The target is a short subunit dehydrogenase from Muricomes intestini: MKTMLIAGAGKGLGLSLAKAFGKEGFQIALIARNEEKLQSMVKELQDQGIEASYYPADLTKKEAVENAVADIKEKYGSIDVLELSPVPTTAPPRHSGECYGGKCYGAL

The starting binder is a nanobody: QVQLQESGGGLVQPGGSLRLSCIASGRTDSIIFEGWFRQVPGKERTFVSGIIIEYGSEYYVNSVKGRFTISRDRAKNTVYLQMNSLKPEDTAVYYCAAIVAYSERFYWGQGTQVTVSS

Computed backbone of the complex, before any changes:
Amino acid sequence: MKTMLIAGAGKGLGLSLAKAFGKEGFQIALIARNEEKLQSMVKELQDQGIEASYYPADLTKKEAVENAVADIKEKYGSIDVLELSPVPTTAPPRHSGECYGGKCYGAL
Amino acid sequence: QVQLQESGGGLVQPGGSLRLSCIASGRTDSIIFEGWFRQVPGKERTFVSGIIIEYGSEYYVNSVKGRFTISRDRAKNTVYLQMNSLKPEDTAVYYCAAIVAYSERFYWGQGTQVTVSS
């Protein structure tokens, strides 16, 4: 099956993408800091019959993100579509291995 | 509502190139994702490539990475799929697809046929 990872997931963009892709047969993995919000989003997806899981992590912490990605790959095998929200501190990338757009997303 | 119209399909030989276009009209300011799916008769429609509009992030299925390039002309409300080094397995109907903010589904174009054969 195909897996979509949404990093920095929120109720606006992230949930819209998750529902649309989930209806097209994607399994949905959500990474964000707020576990309570993640639980709510996953429940919404599950109520629509979409396979989804959540992974609380601070996206500004490289090791935490790497651990979450490893857990997602262990559960679902691969990540086929990745959405990455900007880090909280800036629009331009200043961290090793992080970028915006598709040119640097290989760091995940 | 948003409407999508594809163009640029056709017949090419293996190794050839095509450029698909998708013009969006209607409430295009609400589009958050645009991309391409393809369908072979008797099989499910599968993801090919897409762009998240806010960030410009580009996504590709593994089988097309390095051969296909997605791009967007915001002024023309048009998304392109440049398809290079085409193979017979790329033969399919290609559908433009969009997600509108707060929607729960894709909006689809009518499809354009791409055929790669000797």
């Amino acid at each position: 099956m195909k897996t979509m990872l949404i990093a920095g997931a929120g109720k606006g963009l992230g949930l819209s993408l998750a529902k649309a892709f989930g209806k097209e047969g994607f399994q949905i993995a959500l990474i964000a800091r707020n576990e309570e919000k993640l639980q709510s989003m996953v429940k919404e997806l599950q109520d629509q019959g979409i396979e989804a899981s959540y992974y609380p992590a601070d996206l500004t912490k490289k090791e935490a993100v790497e651990n979450a990605v490893a857990d997602i790959k262990e559960k679902y095998g691969s990540i086929d579509v990745l959405e990455l929200s900007p880090v909280p501190t800036t629009a331009p990338p200043r961290h090793s291995g992080e970028c915006y757009g598709g040119k640097c997303y290989g760091a995940l | 509502q948003v409407q999508l119209q594809e163009s640029g399909g056709g017949l090419v030989q293996p190794g050839g190139s095509l450029r698909l276009s998708c013009i969006a009209s209607g409430r295009t300011d609400s589009i958050i994702f645009e991309g391409w799916f393809r369908q072979v008769p008797g099989k499910e429609r599968t993801f090919v490539s897409g762009i998240i509009i806010e960030y410009g992030s580009e996504y590709y299925v593994n089988s097309v990475k390095g051969r296909f390039t997605i791009s967007r002309d915001r002024a023309k409300n048009t998304v392109y799929l440049q398809m290079n080094s085409l193979k017979p397995e790329d033969t399919a109907v290609y559908y433009c697809a969009a997600i509108v903010a707060y929607s729960e589904r894709f909006y689809w174009g009518q499809g354009t046929q791409v055929t790669v054969s000797s």

Residues are numbered sequentially along each chain, not by an antibody scheme. Every structure and binding effect described here is calculated, not measured.

The site combines a helical surface, running from target Leu13 to Glu24, with a strand that includes Val81, Leu82 and Glu83. The nanobody meets it with all three CDR loops and with framework residues Phe47 and Trp108.

## Variant 1: Ile52His and Tyr59Arg

These CDR2 changes are predicted to leave binding about the same. Ile52 lies against target Leu17 and Glu83, which histidine only grazes. Arg59 gives up the tyrosine's contact with target Val81 but forms a salt bridge with Glu83, and the pose shifts. Gains and losses may cancel, and the starting design stays.

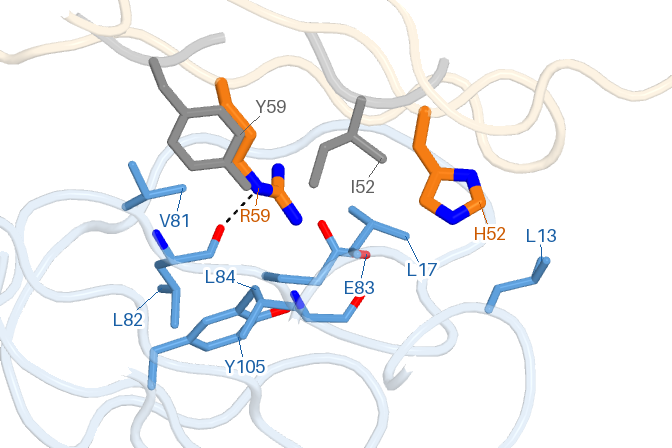
Tyr59Arg and Ile52His near target Leu17, Leu82 and Glu83, with old side chains gray, new ones orange and target residues blue. Only one of the repeated predictions is pictured each time, with dashes for its possible hydrogen bonds; only those that persist from model to model count as bonds in the text.

## Variant 2: Tyr55Leu and Ile99Glu

This pair is expected to hurt badly, and no reliable pose emerges. Tyr55 in CDR2 normally rests on target Pro86, and Ile99 in CDR3 on Leu17, Ala20 and Phe21. Burying a charge in that greasy patch is a likely cause.

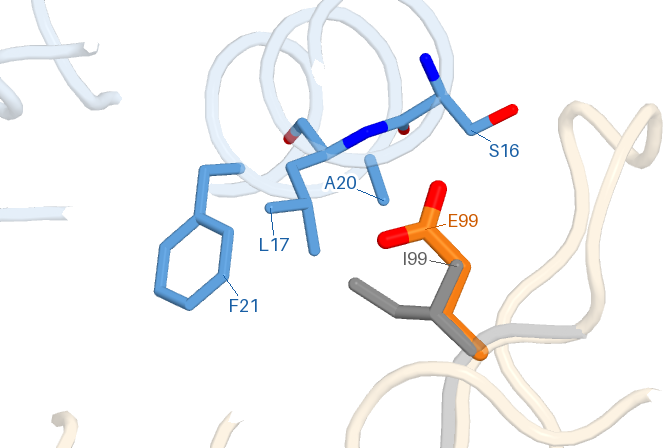
Ile99Glu, overlaid on the earlier pose, beside target Leu17, Ala20 and Phe21.

## Variant 3: Phe33Leu, Ser103Ile and Arg105Pro

Together these are predicted to impair binding severely, leaving the placement uncertain. Phe33 in CDR1 covers target Leu17 and Phe21, while the two CDR3 residues make little contact. Leucine may cover too little, or proline may distort the loop.

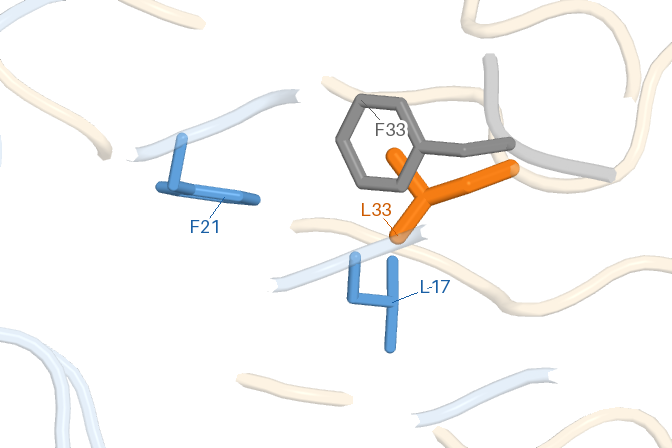
Phe33Leu beside target Leu17 and Phe21.

## Variant 4: Ile32Ala, Ser57Asn and Tyr102Glu

Little change in binding is expected. Alanine in CDR1 loosens the contact with target Leu13, Asn57 loses the serine's hydrogen bond to target Tyr105, and position 102 still just brushes Ser16. In a shifted pose, binder Glu104 gains a hydrogen bond to target Gln48, perhaps compensating. The changes are dropped.

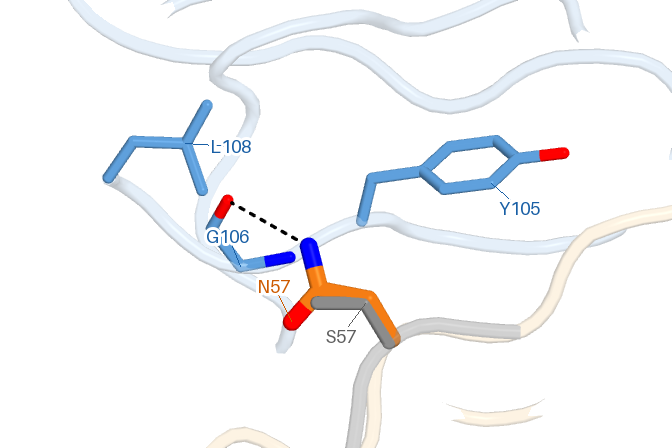
Ser57Asn near target Tyr105, with the old binder overlaid on the new pose.

## Variant 5: Glu58Thr and Tyr102Gly

These changes are predicted to improve binding. Glu58 in CDR2 only skims target Gly101, and Tyr102 in CDR3 skims Ser16; neither replacement makes a steady contact. The pose shifts, and binder Glu104 reaches target Gln48, as it did without net benefit in variant 4. Shedding bulk may let the loops settle better. This becomes the best design so far.

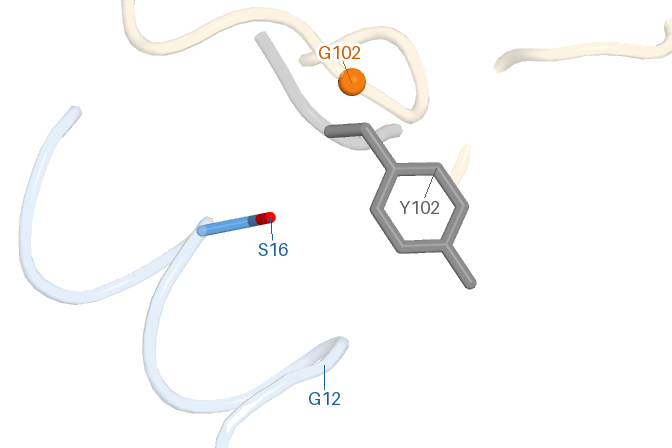
Tyr102Gly near target Gly12 and Ser16.

## Variant 6: Ala101Glu, Ser103Glu and Glu104Gly

This CDR3 trio is expected to help. Gly104 gives up salt bridges to target Lys19 and Lys23 and the bond to Gln48, keeping only its backbone hydrogen bond to Lys23. The new glutamates lightly touch target Ser16 and Lys23, and binder Gly102 gains a backbone hydrogen bond to Ser16.

A flexible loop may fit the helix better, and exposed salt bridges are often worth little. No single change can be credited, and all three carry forward into the new best design so far.

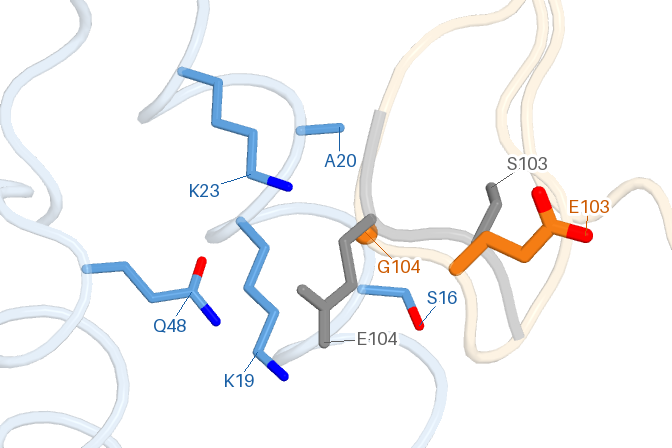
Glu104Gly and Ser103Glu near target Ser16, Lys19 and Lys23.

## Variant 7: Glu101Tyr, Gly104Leu and Phe106Lys

These are predicted to impair binding greatly, and the binder finds no convincing placement. Phe106 in CDR3 normally covers target Ala20, Phe21 and Glu24. Lysine probably suits that largely nonpolar surface poorly, and the other changes may crowd the loop.

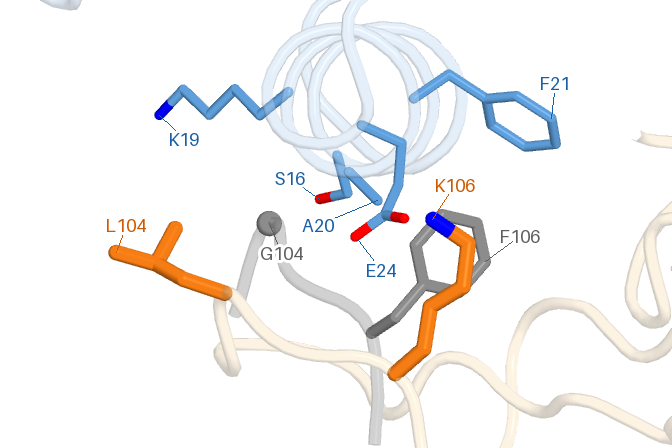
Phe106Lys and Gly104Leu near target Lys19, Ala20, Phe21 and Glu24.

## Variant 8: Gly104Glu and Phe106Met

The combination is expected to hurt. Glu104 recovers both lysine salt bridges, and Met106 touches the same target residues as phenylalanine. However, the pose shifts and binder Gly102 loses its bond to target Ser16. The restored bridges apparently cannot make up for an altered loop or a missing ring.

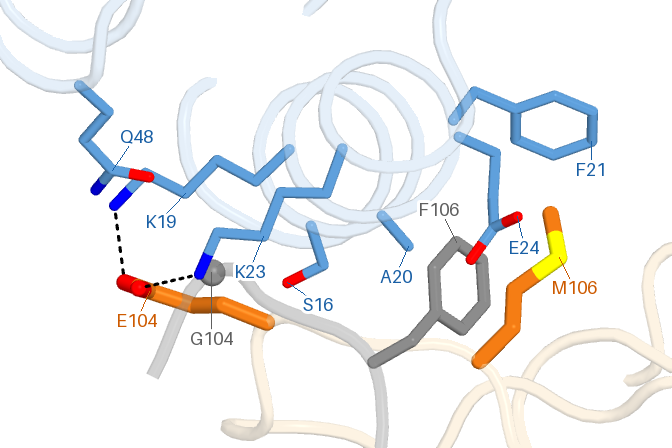
Gly104Glu and Phe106Met near target Lys19, Phe21, Lys23 and Gln48.

## Variant 9: Tyr55Pro and Gly104Ala

Here binding is predicted to be heavily impaired. Tyr55 now rests on target Leu13, a contact proline loses. Ala104 adds contact with target Lys19, but as the pose shifts, binder Ile99 leaves Phe21 and Gly102 loses its bond to Ser16. Both changes restrict the backbone, which may spoil the fit.

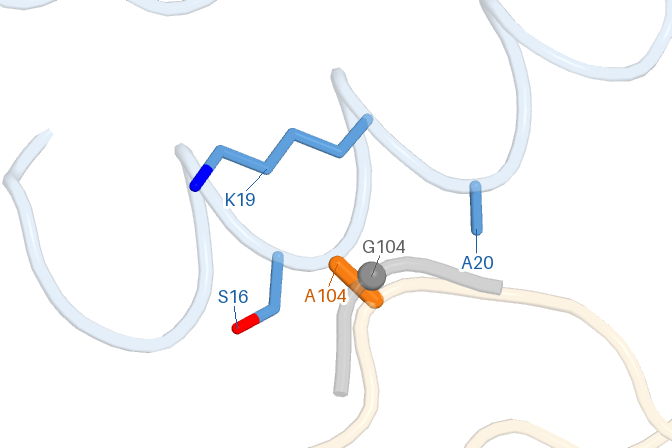
Gly104Ala near target Ser16, Lys19 and Ala20.

## Variant 10: Phe33Thr, Tyr59His and Gly104Leu

The three are expected to hurt considerably, and no trustworthy pose results. They remove the ring over target Leu17 and Phe21, shrink the side chain against Leu82 and Glu83, and add bulk beside Lys23. Lost hydrophobic cover is one plausible reason.

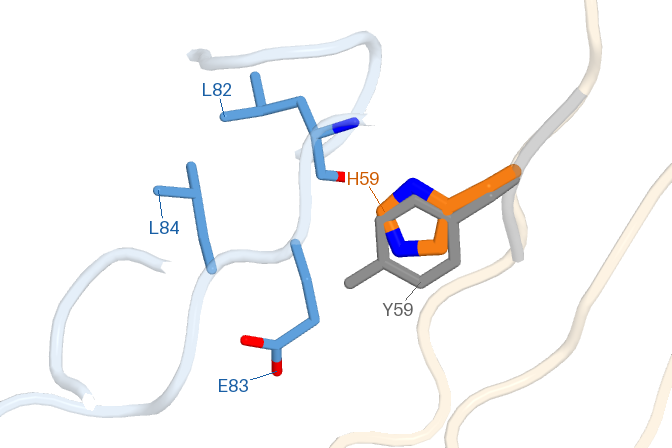
Tyr59His, overlaid on the earlier pose, beside target Leu82 and Glu83.

## Variant 11: Val100Leu and Arg105Tyr

Predicted binding holds roughly steady. In CDR3, position 100 still has no lasting contact, and 105 still only grazes target Ala20 and Lys23. Binder Arg45 gains a salt bridge to target Glu24, while Gly102 loses its bond to Ser16. These peripheral positions seem tolerant, but the changes are not kept.

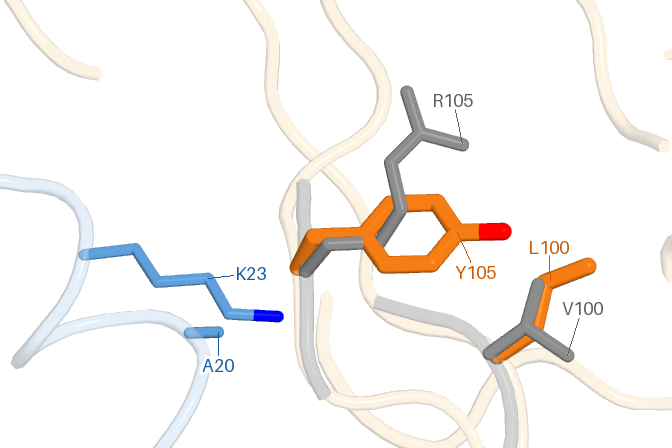
Arg105Tyr and Val100Leu near target Ala20 and Lys23.

## Variant 12: Gly104Asp and Phe106Met

This pairing is predicted to impair binding. Asp104 adds a salt bridge to target Lys19 and Met106 keeps the ring's partners, but binder Gly102 again loses its bond to Ser16. The shorter acid fares much like glutamate in variant 8, though the shared methionine could explain both results.

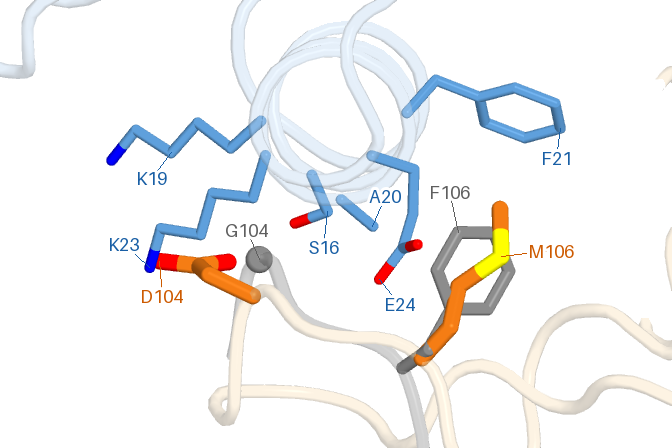
Gly104Asp and Phe106Met near target Lys19, Phe21 and Lys23.

## Variant 13: Tyr55Phe and Ile99Leu

These are expected neither to help nor to hurt. In a shifted pose, Phe55 trades target Leu13 for Pro92, and Leu99 trades Ala20 and Phe21 for Ser16 while keeping Leu17. Binder Phe37 picks up target Phe21, and framework salt bridges form with Lys2 and Glu24, possibly offsetting the losses. The best design so far stands.

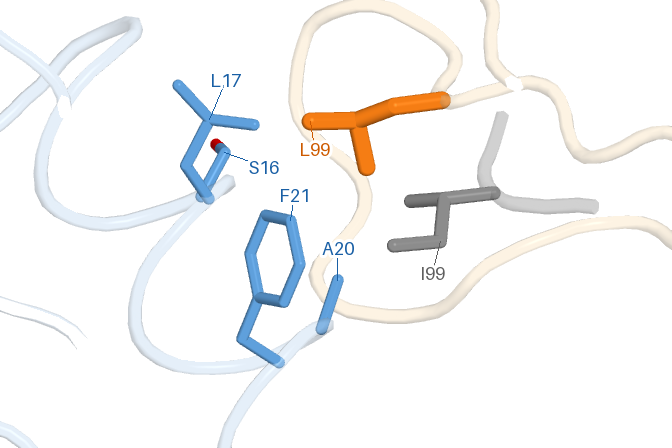
Ile99Leu beside target Ser16, Leu17, Ala20 and Phe21.

## Variant 14: Gly102Met and Phe106Tyr

The pair is predicted to impair binding sharply, with no dependable pose. Methionine adds bulk where the backbone approaches target Ser16, and tyrosine brings a hydroxyl toward the Ala20 and Phe21 patch. Either could disturb a close fit.

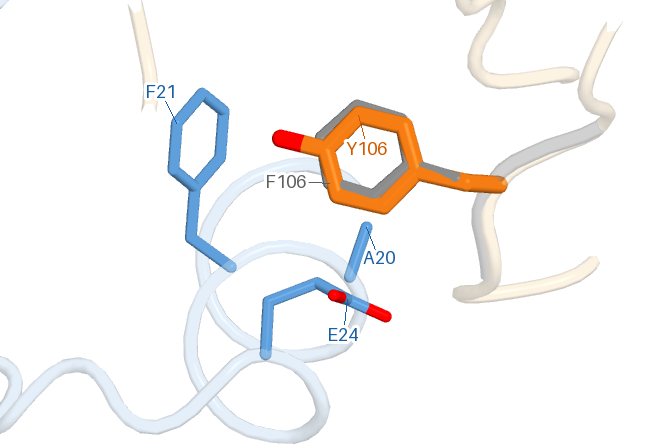
Phe106Tyr, overlaid on the earlier pose, beside target Ala20, Phe21 and Glu24.

## Variant 15: Gly56Ile and Phe106Asn

These are expected to hurt a great deal. Position 56 in CDR2 makes no steady contact either way. Small, polar Asn106 loses target Phe21 and hardly reaches Ala20 and Glu24, and the pose shifts. The missing ring is the likelier culprit, though isoleucine may also strain CDR2.

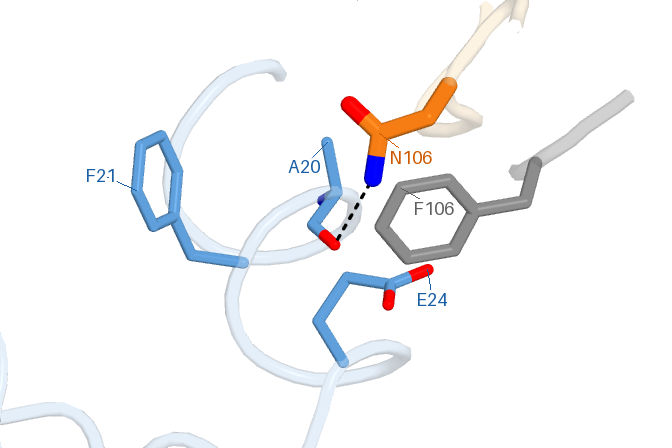
Phe106Asn beside target Ala20, Phe21 and Glu24.

## Variant 16: Ile32Ala, Gly104Glu and Arg105Leu

This set is predicted to impair binding substantially. Glu104 regains its salt bridges but loses the backbone bond to target Lys23, which Leu105 now leans against. Ala32 loosens its hold on target Leu13, and binder Tyr55 lets go of it. Uncovering that leucine may contribute, although Ala32 was tolerated in variant 4.

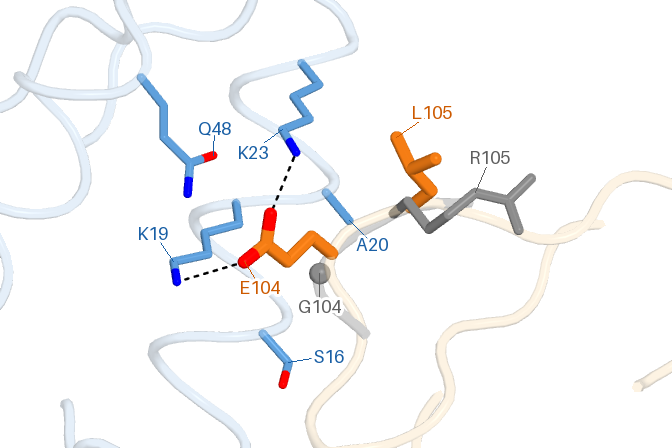
Gly104Glu and Arg105Leu near target Lys19, Lys23 and Gln48.

## Variant 17: Tyr59Val and Glu103Met

No real difference in binding is predicted. The pose shifts, Val59 touches target Val81 instead of Leu82 and Glu83, and Met103 loses a faint contact with Lys23. Binder Gly102 also loses its bond to target Ser16, so that bond looks dispensable. Neither change is retained.

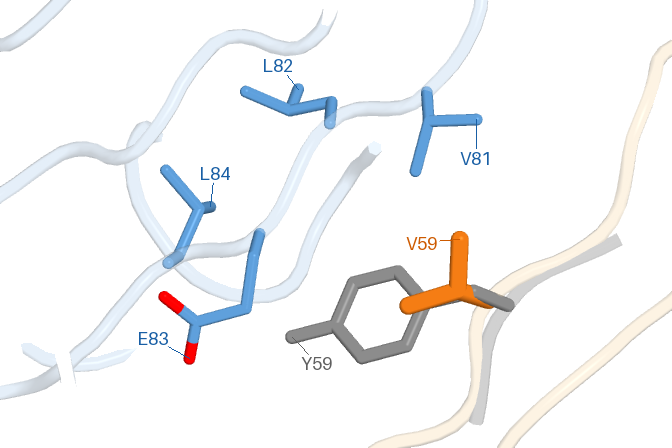
Tyr59Val beside target Val81, Leu82 and Glu83.

## Variant 18: Ile99Asn and Gly104Glu

The two are expected to hurt markedly. Asn99 hydrogen bonds to target Ser16 but leaves Phe21, while Glu104 restores its salt bridges in a shifted pose. The added polar bonds probably do not repay placing an amide against target Leu17 and Ala20.

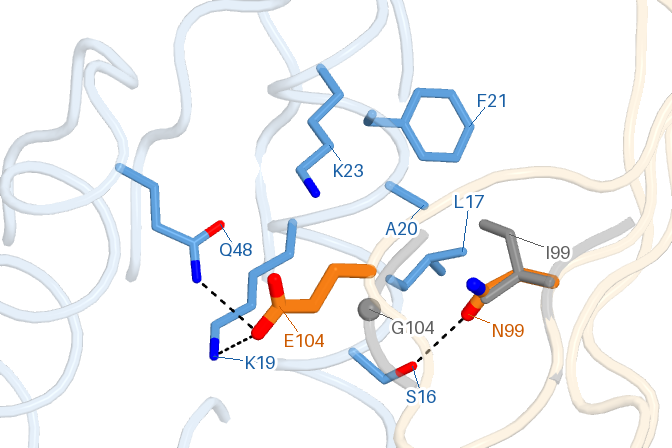
Gly104Glu and Ile99Asn near target Ser16, Leu17, Lys19 and Phe21.

## Variant 19: Ile32Tyr, Ile99Leu and Gly102Ser

This combination is predicted to impair binding. Tyr32 keeps target Leu13, but binder Tyr55 loses it, and Ser102 lacks glycine's backbone bond to Ser16. Leu99 sits as it did in the neutral variant 13, which casts suspicion on the other two changes.

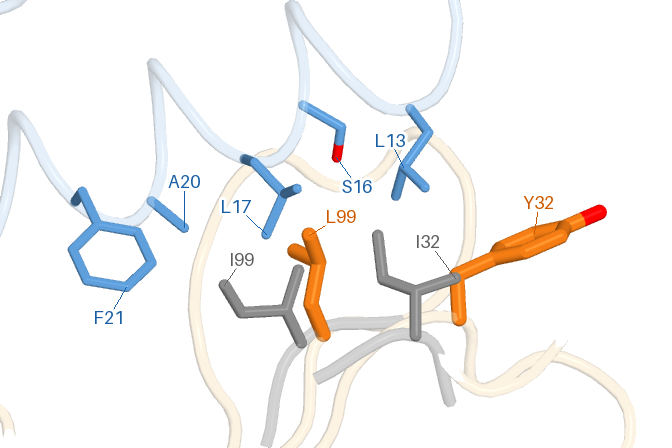
Ile99Leu and Ile32Tyr near target Leu13, Leu17 and Phe21.

## What this target wants

The best design overall is variant 6, carrying Glu58Thr, Ala101Glu, Tyr102Gly, Ser103Glu and Glu104Gly: QVQLQESGGGLVQPGGSLRLSCIASGRTDSIIFEGWFRQVPGKERTFVSGIIIEYGSTYYVNSVKGRFTISRDRAKNTVYLQMNSLKPEDTAVYYCAAIVEGEGRFYWGQGTQVTVSS

It is predicted to bind far better than the starting design, with moderate confidence in the modelled interface.

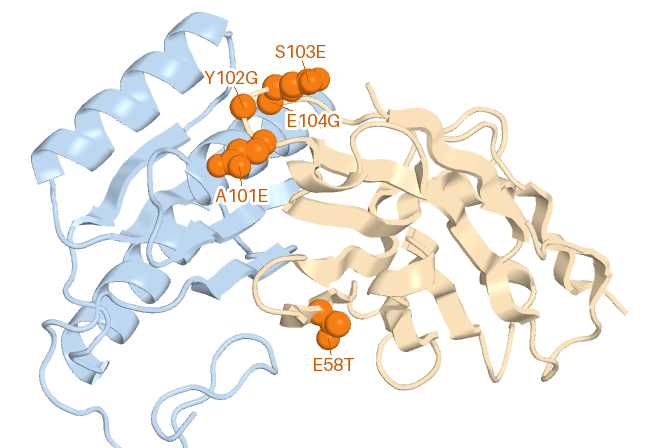
The final complex, with the target pale blue, the binder pale orange and changed side chains as orange spheres.

The predictions favor hydrophobic cover for target Leu13, Leu17, Ala20 and Phe21. Binder Phe33, Phe47, Ile99 and Phe106 surround Phe21, while Ile32, Ile52 and Tyr55 cover Leu13. Phenylalanine is preferred at 33 and 106, and a branched nonpolar side chain at 99. Binder Tyr59, against the target strand, appears more replaceable.

In CDR3, the predictions favor glycine at 102 and 104, where the backbone hydrogen bonds to target Ser16 and Lys23. They argue against polar residues at 99 or 106, and against giving up Gly104 for salt bridges. Because changes always came in groups, these preferences rest on recurring patterns rather than isolated tests.